# Designing a nanobody against a putative pre-16S rRNA nuclease

Target, a putative pre-16S rRNA nuclease: MTSVYLAFDYGSKRIGVAVGDSLTCSARPLPALPGADWTAIGRLVAEWRPAALIVGLPLDEDGSEQAITGPARKFAAELQRQLKLPVHQADERYSSRAADDALREARSSGRMQRRVRKGDRDGQAARVILEQWLQENG

Starting nanobody, numbered sequentially rather than by an antibody scheme: QWQLVESGGGLVQAGGSLRLSCTASGFTVSDNFVGWYRQTAGNEREWVAFILVLGSTYYADSVKGRFTISRDNAKNTVYLQMNSLKPEDTAVYYCAAYDASAASFSWGQGTPVTVSS

Predicted starting complex, target first:
Amino acid sequence: MTSVYLAFDYGSKRIGVAVGDSLTCSARPLPALPGADWTAIGRLVAEWRPAALIVGLPLDEDGSEQAITGPARKFAAELQRQLKLPVHQADERYSSRAADDALREARSSGRMQRRVRKGDRDGQAARVILEQWLQENG
Amino acid sequence: QWQLVESGGGLVQAGGSLRLSCTASGFTVSDNFVGWYRQTAGNEREWVAFILVLGSTYYADSVKGRFTISRDNAKNTVYLQMNSLKPEDTAVYYCAAYDASAASFSWGQGTPVTVSS
């Protein structure tokens, strides 16, 4: 059975969003949301009818919390409380570190493209979060 | 059946204040997030303020610092205190609550607010 999932990359001003499915185990970015736009969040859930929601857990590489970690946990709890859907938090340290290690080794070959942070792509971060979660849980 | 009834709208001079009320029936305002919205003729409804289940509040930039959302659980009512009103605040104001079981919003009928210069 194909299930749809939404993932969120929480930020105080903007929230990155992605949608994906269990059949392809792939995700794509959606337009970012203004930080407190709960109407937009509810409309996304109404449109996509996701089986679960995924929220990134932003930690430093040593596992210590960032300034945004507490707010991100609160956002995940609010999603579950307000929408009454399962919410999972994805610890990005393992997938980011593993991906960075693989990219560093591939980069020594000179073929690996590097993502530039010009304009920051909130939806791309949410997409990465969701694709990682789908590979591990899908 | 979920019902929301807005009241408290009217005509007010710029710089004045109004308090809108949204009384709910069929559900509890403390168990569901509730928002205030507004709409001018020919435009889509826009978000103004939310109060979430545990009481956290959020505001659109255009009203931040001037409007305050609150609720009284004993009266099953959500309020919007609107201060320092501007002609641009003229709209029909609606409250709405998210019904998670239906994955949709329930809307009130609206209360018109006119701010004269």

All structures and binding effects here are computed, not measured, and may be mistaken.

## The CDRs and the target's helices

How does binder substitution F50->R rate for affinity: positive, negative or null? F50, in CDR2, rests against target W38.

Result: Negative, most likely, by prediction, so the starting design remains the current lead. The variant cannot be placed reliably on the target. Charged arginine is probably a poor replacement for a ring lying against tryptophan.

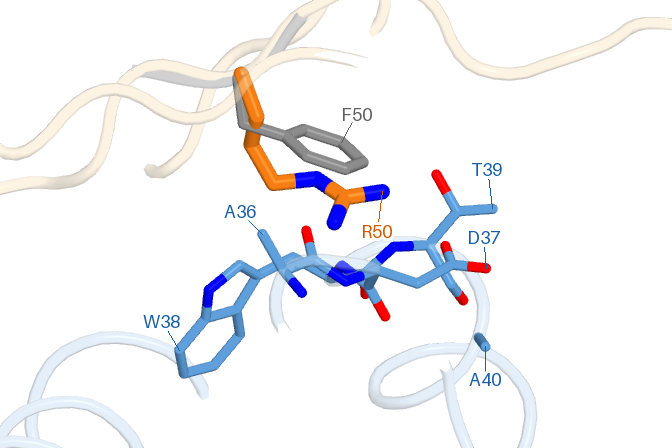
F50->R overlaid on the earlier pose near target W38 and T39, with the old side chain gray, the new one orange and target residues blue. These views use one predicted model apiece and draw its polar contacts as dashes; a bond that most other predictions lack is treated as absent in the text.

Is the Y98->F variant an upgrade or a downgrade for binding? Y98, in CDR3, touches target L83.

Result: A predicted upgrade, and it becomes the current lead. F98 keeps the L83 contact and adds target G42 and V45. This nonpolar patch appears to prefer a ring without a hydroxyl.

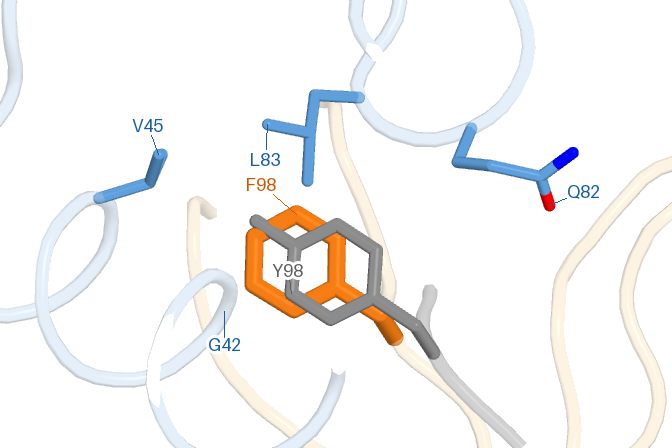
Y98->F beside target G42, V45 and L83.

Is the binder improved by V53->N together with Y58->L? In CDR2, V53 lies against target R81 and Q82 and makes a backbone hydrogen bond to Q82, while Y58 touches target W38.

Result: It appears not; predicted binding worsens greatly, and the variant is dropped. No dependable binding arrangement emerges. Losing valine's nonpolar contact, tyrosine's ring or both could be responsible.

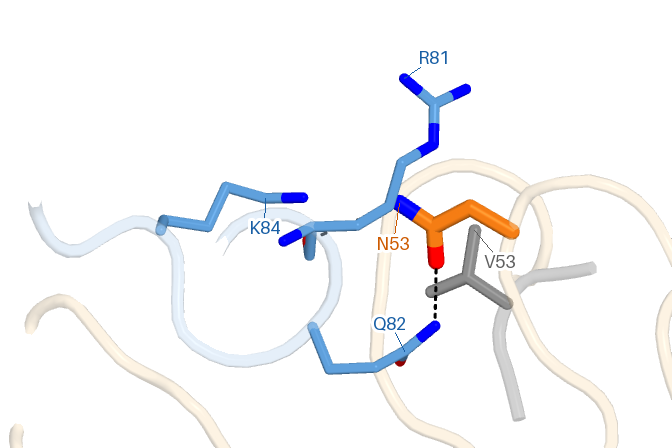
V53->N near target R81, Q82 and K84.

Is the interaction likely to be reinforced by F33->Y? F33, in CDR1, contacts target W38 and Q82, both in helices.

Result: Yes, it is predicted to be reinforced, and Y33 joins F98 in the current lead. The ring keeps its contacts and gains a hydrogen bond to the backbone of target W38. That bond, made possible by the added hydroxyl, seems to outweigh a lost contact between binder F105 and target R43.

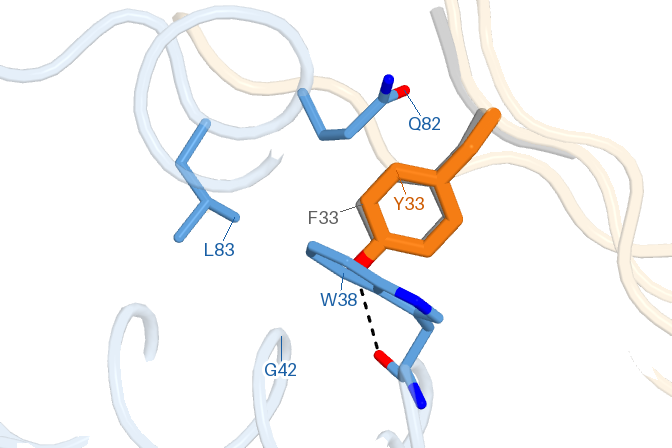
F33->Y beside target W38 and Q82.

## Target loop residues R49 and K84

Is A102->S expected to enhance or reduce affinity? The backbone of A102, in CDR3, hydrogen-bonds to target R49.

Result: It is expected to reduce affinity, so alanine stays. Serine makes the same backbone bond, and the contacts do not explain the decline.

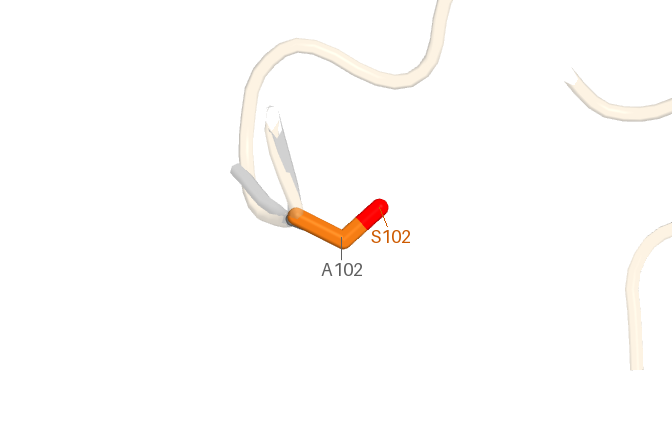
A102->S, with no target residue near enough to be drawn.

Do D31->T and A103->D together rate as positive, negative or null for affinity? D31, in CDR1, bonds through its backbone to target K84, and A103, in CDR3, sits against target R49.

Result: Strongly negative, by prediction, and neither is kept. The modelled complex is too uncertain to read. Aspartate might seem a natural partner for target R49, but burying a charge where a methyl group sat can be costly. Threonine may also contribute.

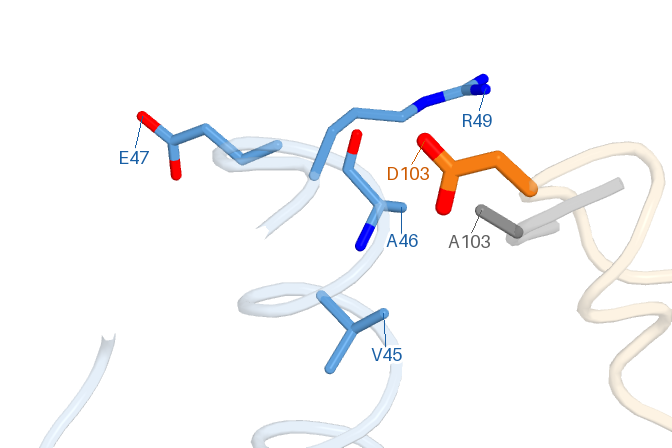
A103->D overlaid on the earlier pose near target V45, E47 and R49.

## The surface from target W38 to L83

Is the F98->S variant an upgrade or a downgrade? Binder F98 covers target G42, V45 and L83.

Result: A predicted downgrade, so F98 stays. Serine hydrogen-bonds to the backbone of target L83 and touches target L85, and the binder shifts. New contacts link binder Y33, Y37 and W47 to target L83, the A46 backbone and R43, respectively. However, binder N32 loses its hydrogen bond to target K84, and Y33 loses both its bond and its packing with target W38. The ring at 98 probably fills space that holds the binder in position.

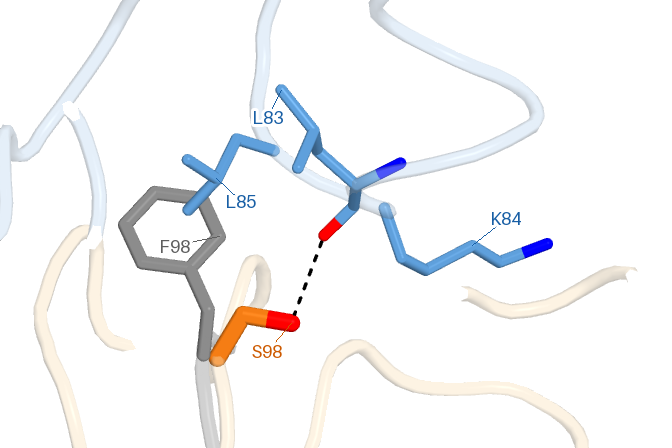
F98->S near target L83, K84 and L85, with the old binder overlaid on the new pose.

Is the binder improved by Y33->W? Binder Y33 touches target W38 and Q82 and hydrogen-bonds to the W38 backbone.

Result: It appears not; computed binding worsens, and Y33 is retained. Tryptophan touches the same residues but bonds to the backbone of target Q82 instead, while binder F105 regains target R43. The location of the hydrogen bond seems to matter, and the larger ring may fit less well.

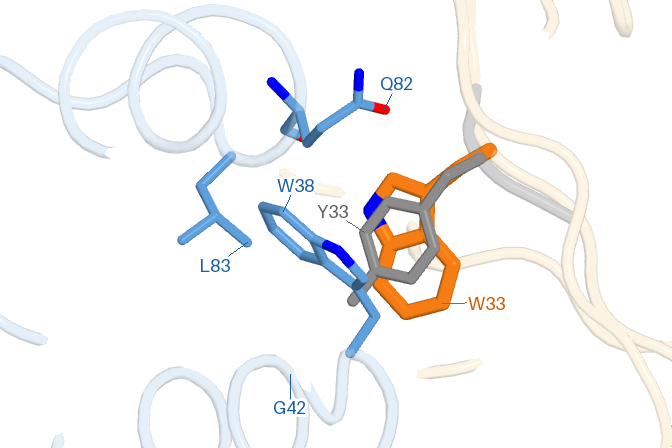
Y33->W beside target W38 and Q82.

## Contacts across the three CDRs

Is the interaction likely to be reinforced by N32->Y with L54->G? N32, in CDR1, hydrogen-bonds to target K84, and L54, in CDR2, leans on target R81.

Result: Yes, it is modelled as reinforced, and both substitutions enter the current lead. Y32 lies against K84 in place of the hydrogen bond, while G54 makes no lasting contact. An aromatic ring can pair well with lysine's long hydrocarbon stem, and glycine may relax CDR2, but neither can be credited separately.

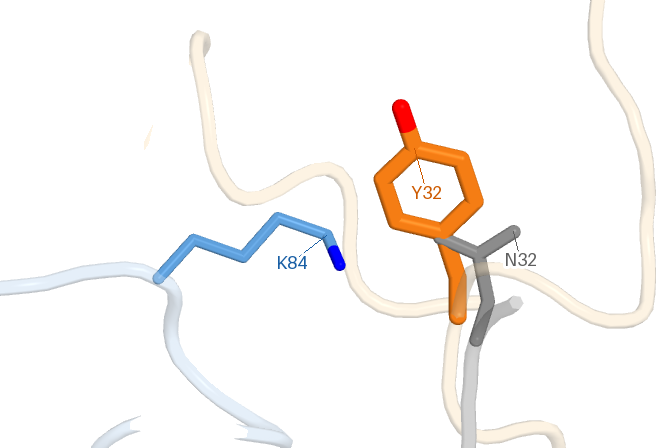
N32->Y beside target K84.

Are Y33->R and A102->Q together expected to enhance or reduce affinity? Binder Y33 contacts target W38 and Q82 and bonds to the W38 backbone, while the backbone of binder A102 bonds to target R49.

Result: They are expected to reduce it sharply, and the current lead stands. The variant finds no convincing placement. Other replacements at each position fare worse on their own, so both substitutions may contribute.

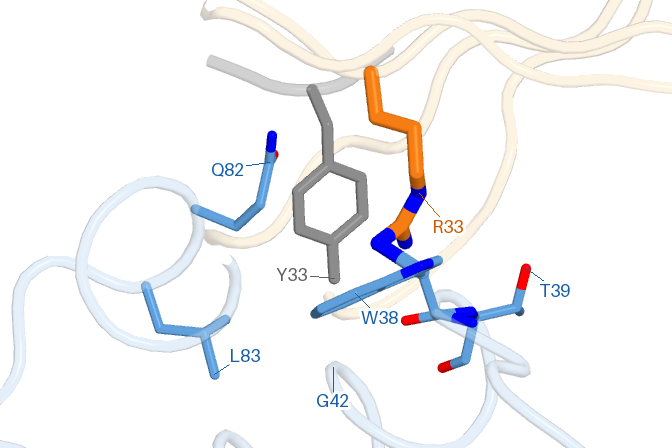
Y33->R near target W38, T39 and Q82.

How does V53->Q with A103->D rate for affinity: positive, negative or null? Binder V53 meets target R81 and Q82, with a backbone bond to Q82, and binder A103 meets target R49.

Result: Very negative, in the prediction, and the pair is discarded. Its contacts cannot be assigned with confidence. A103->D again accompanies a large loss, which casts suspicion on it, but a polar residue at 53 is also a repeat suspect.

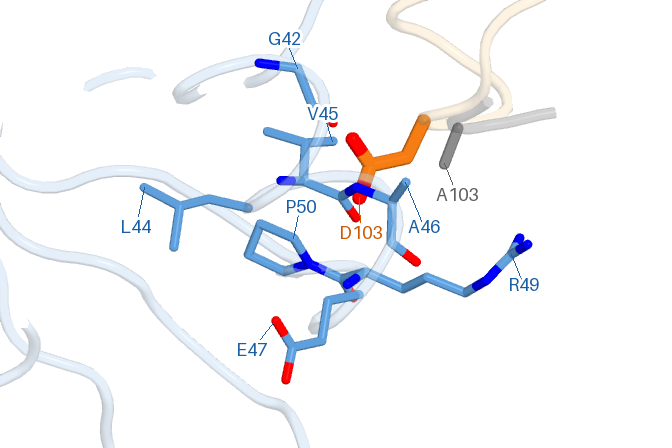
A103->D overlaid on the earlier pose near target V45, E47, R49 and P50.

## Around target Q82

Is the V53->I variant an upgrade or a downgrade? Binder V53 sits against target R81 and Q82, its backbone bonded to Q82.

Result: Neither; it is a predicted sideways move, and V53 stays. Isoleucine reproduces valine's contacts, suggesting that the site accepts a slightly larger branched, nonpolar side chain without rewarding it.

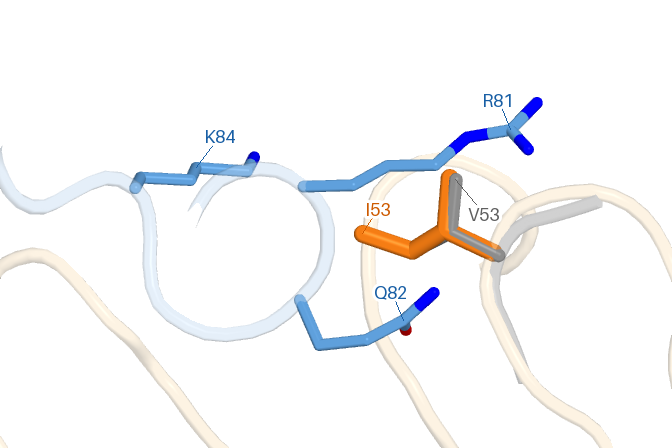
V53->I beside target R81 and Q82.

Is the binder improved by Y33->F, a return to the starting residue? Binder Y33 rests on target W38 and Q82 and bonds to the W38 backbone.

Result: It appears not; predicted binding worsens, so tyrosine remains. The ring contacts survive, but the hydrogen bond disappears, and binder L52 loses touch with target E78. This reversal supports the hydroxyl as the source of the earlier gain.

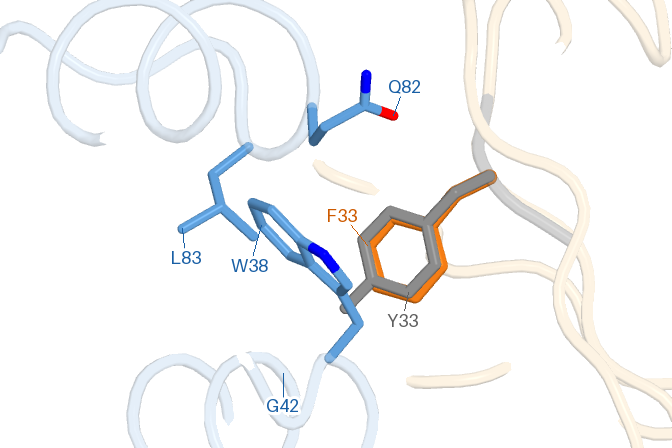
Y33->F beside target W38 and Q82.

Is the interaction likely to be reinforced by L52->V with A103->R? L52, in CDR2, reaches target W38, E78 and Q82, and binder A103 touches target R49.

Result: No, it is predicted to be undermined, and neither is carried forward. The shorter V52 reaches only Q82. R103 touches target V45 and R49 and hydrogen-bonds to the backbone of target P50, but brings its positive charge close to that of R49. Lost packing, repulsion or both may explain the decline.

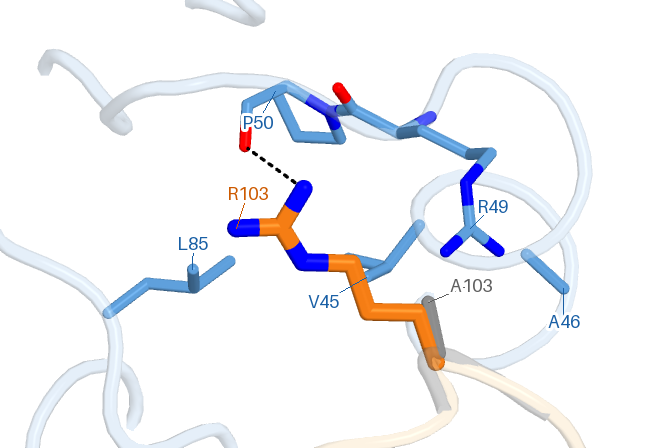
A103->R near target V45, R49 and P50.

## CDR1 and target K84

Is D31->N expected to enhance or reduce affinity? Binder D31 hydrogen-bonds to target K84 through its backbone.

Result: It is expected to do neither, and D31 stays. Asparagine keeps the bond, so the negative charge appears to add little.

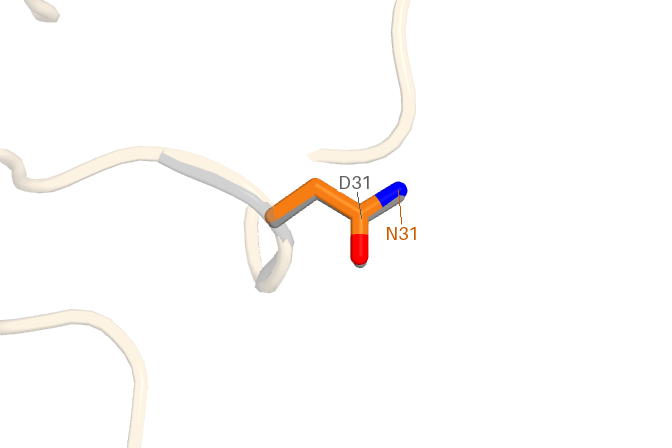
D31->N, with no target residue close enough to show.

Does D31->Q rate as positive, negative or null for affinity? The existing contact is again the bond from the backbone of binder D31 to target K84.

Result: Null, most likely, as computed, and the current lead is unchanged. The longer glutamine also preserves the bond, probably because the side chain takes no part in it.

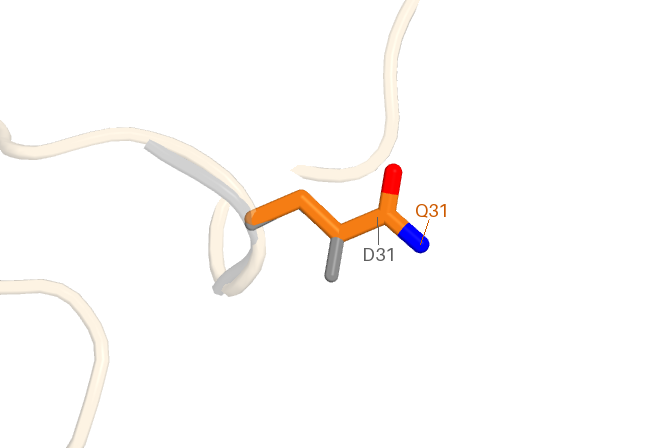
D31->Q, with no target residue within drawing range.

## The whole interface

The best design carries N32->Y, F33->Y, L54->G and Y98->F. It is predicted to bind far better than the starting nanobody, and its interface is modelled with confidence.

Its sequence: QWQLVESGGGLVQAGGSLRLSCTASGFTVSDYYVGWYRQTAGNEREWVAFILVGGSTYYADSVKGRFTISRDNAKNTVYLQMNSLKPEDTAVYYCAAFDASAASFSWGQGTPVTVSS

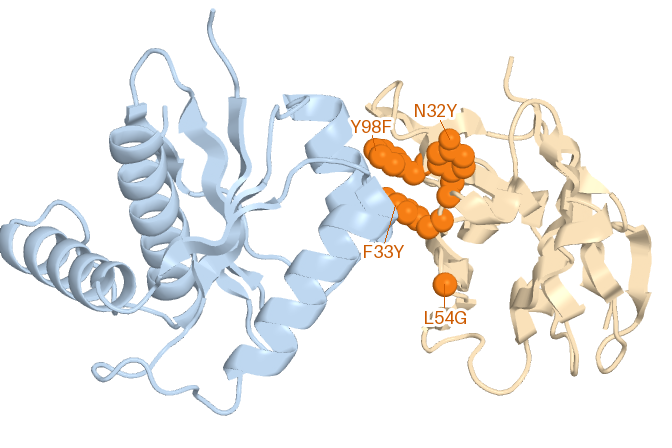
The final complex, with the target pale blue, the binder pale orange and side chains that differ from the start as orange spheres.

The predictions favor an aromatic and nonpolar core against the target's helices. The clearest preferences are phenylalanine at binder position 98, over target G42, V45 and L83, and tyrosine at 33, bonded to the backbone of target W38. Binder F50 adds another ring against W38, while binder Y37 and F105 contact target T39, though these two are untested. Binder position 53 accepts valine or isoleucine. Leucine's reach at 52 and the combination of Y32 with G54 also look favorable, on the evidence of paired substitutions only.

Near target R49, the predictions favor keeping alanine at binder positions 102 and 103. Position 31 works through its backbone and tolerates aspartate, asparagine or glutamine. The predictions disfavor arginine at 50, serine at 98 or 102, and exchanging tyrosine at 33 for phenylalanine or tryptophan. With less certainty, because these changes come only in pairs, they also argue against arginine at 33, a polar residue at 53 and either charge at 103.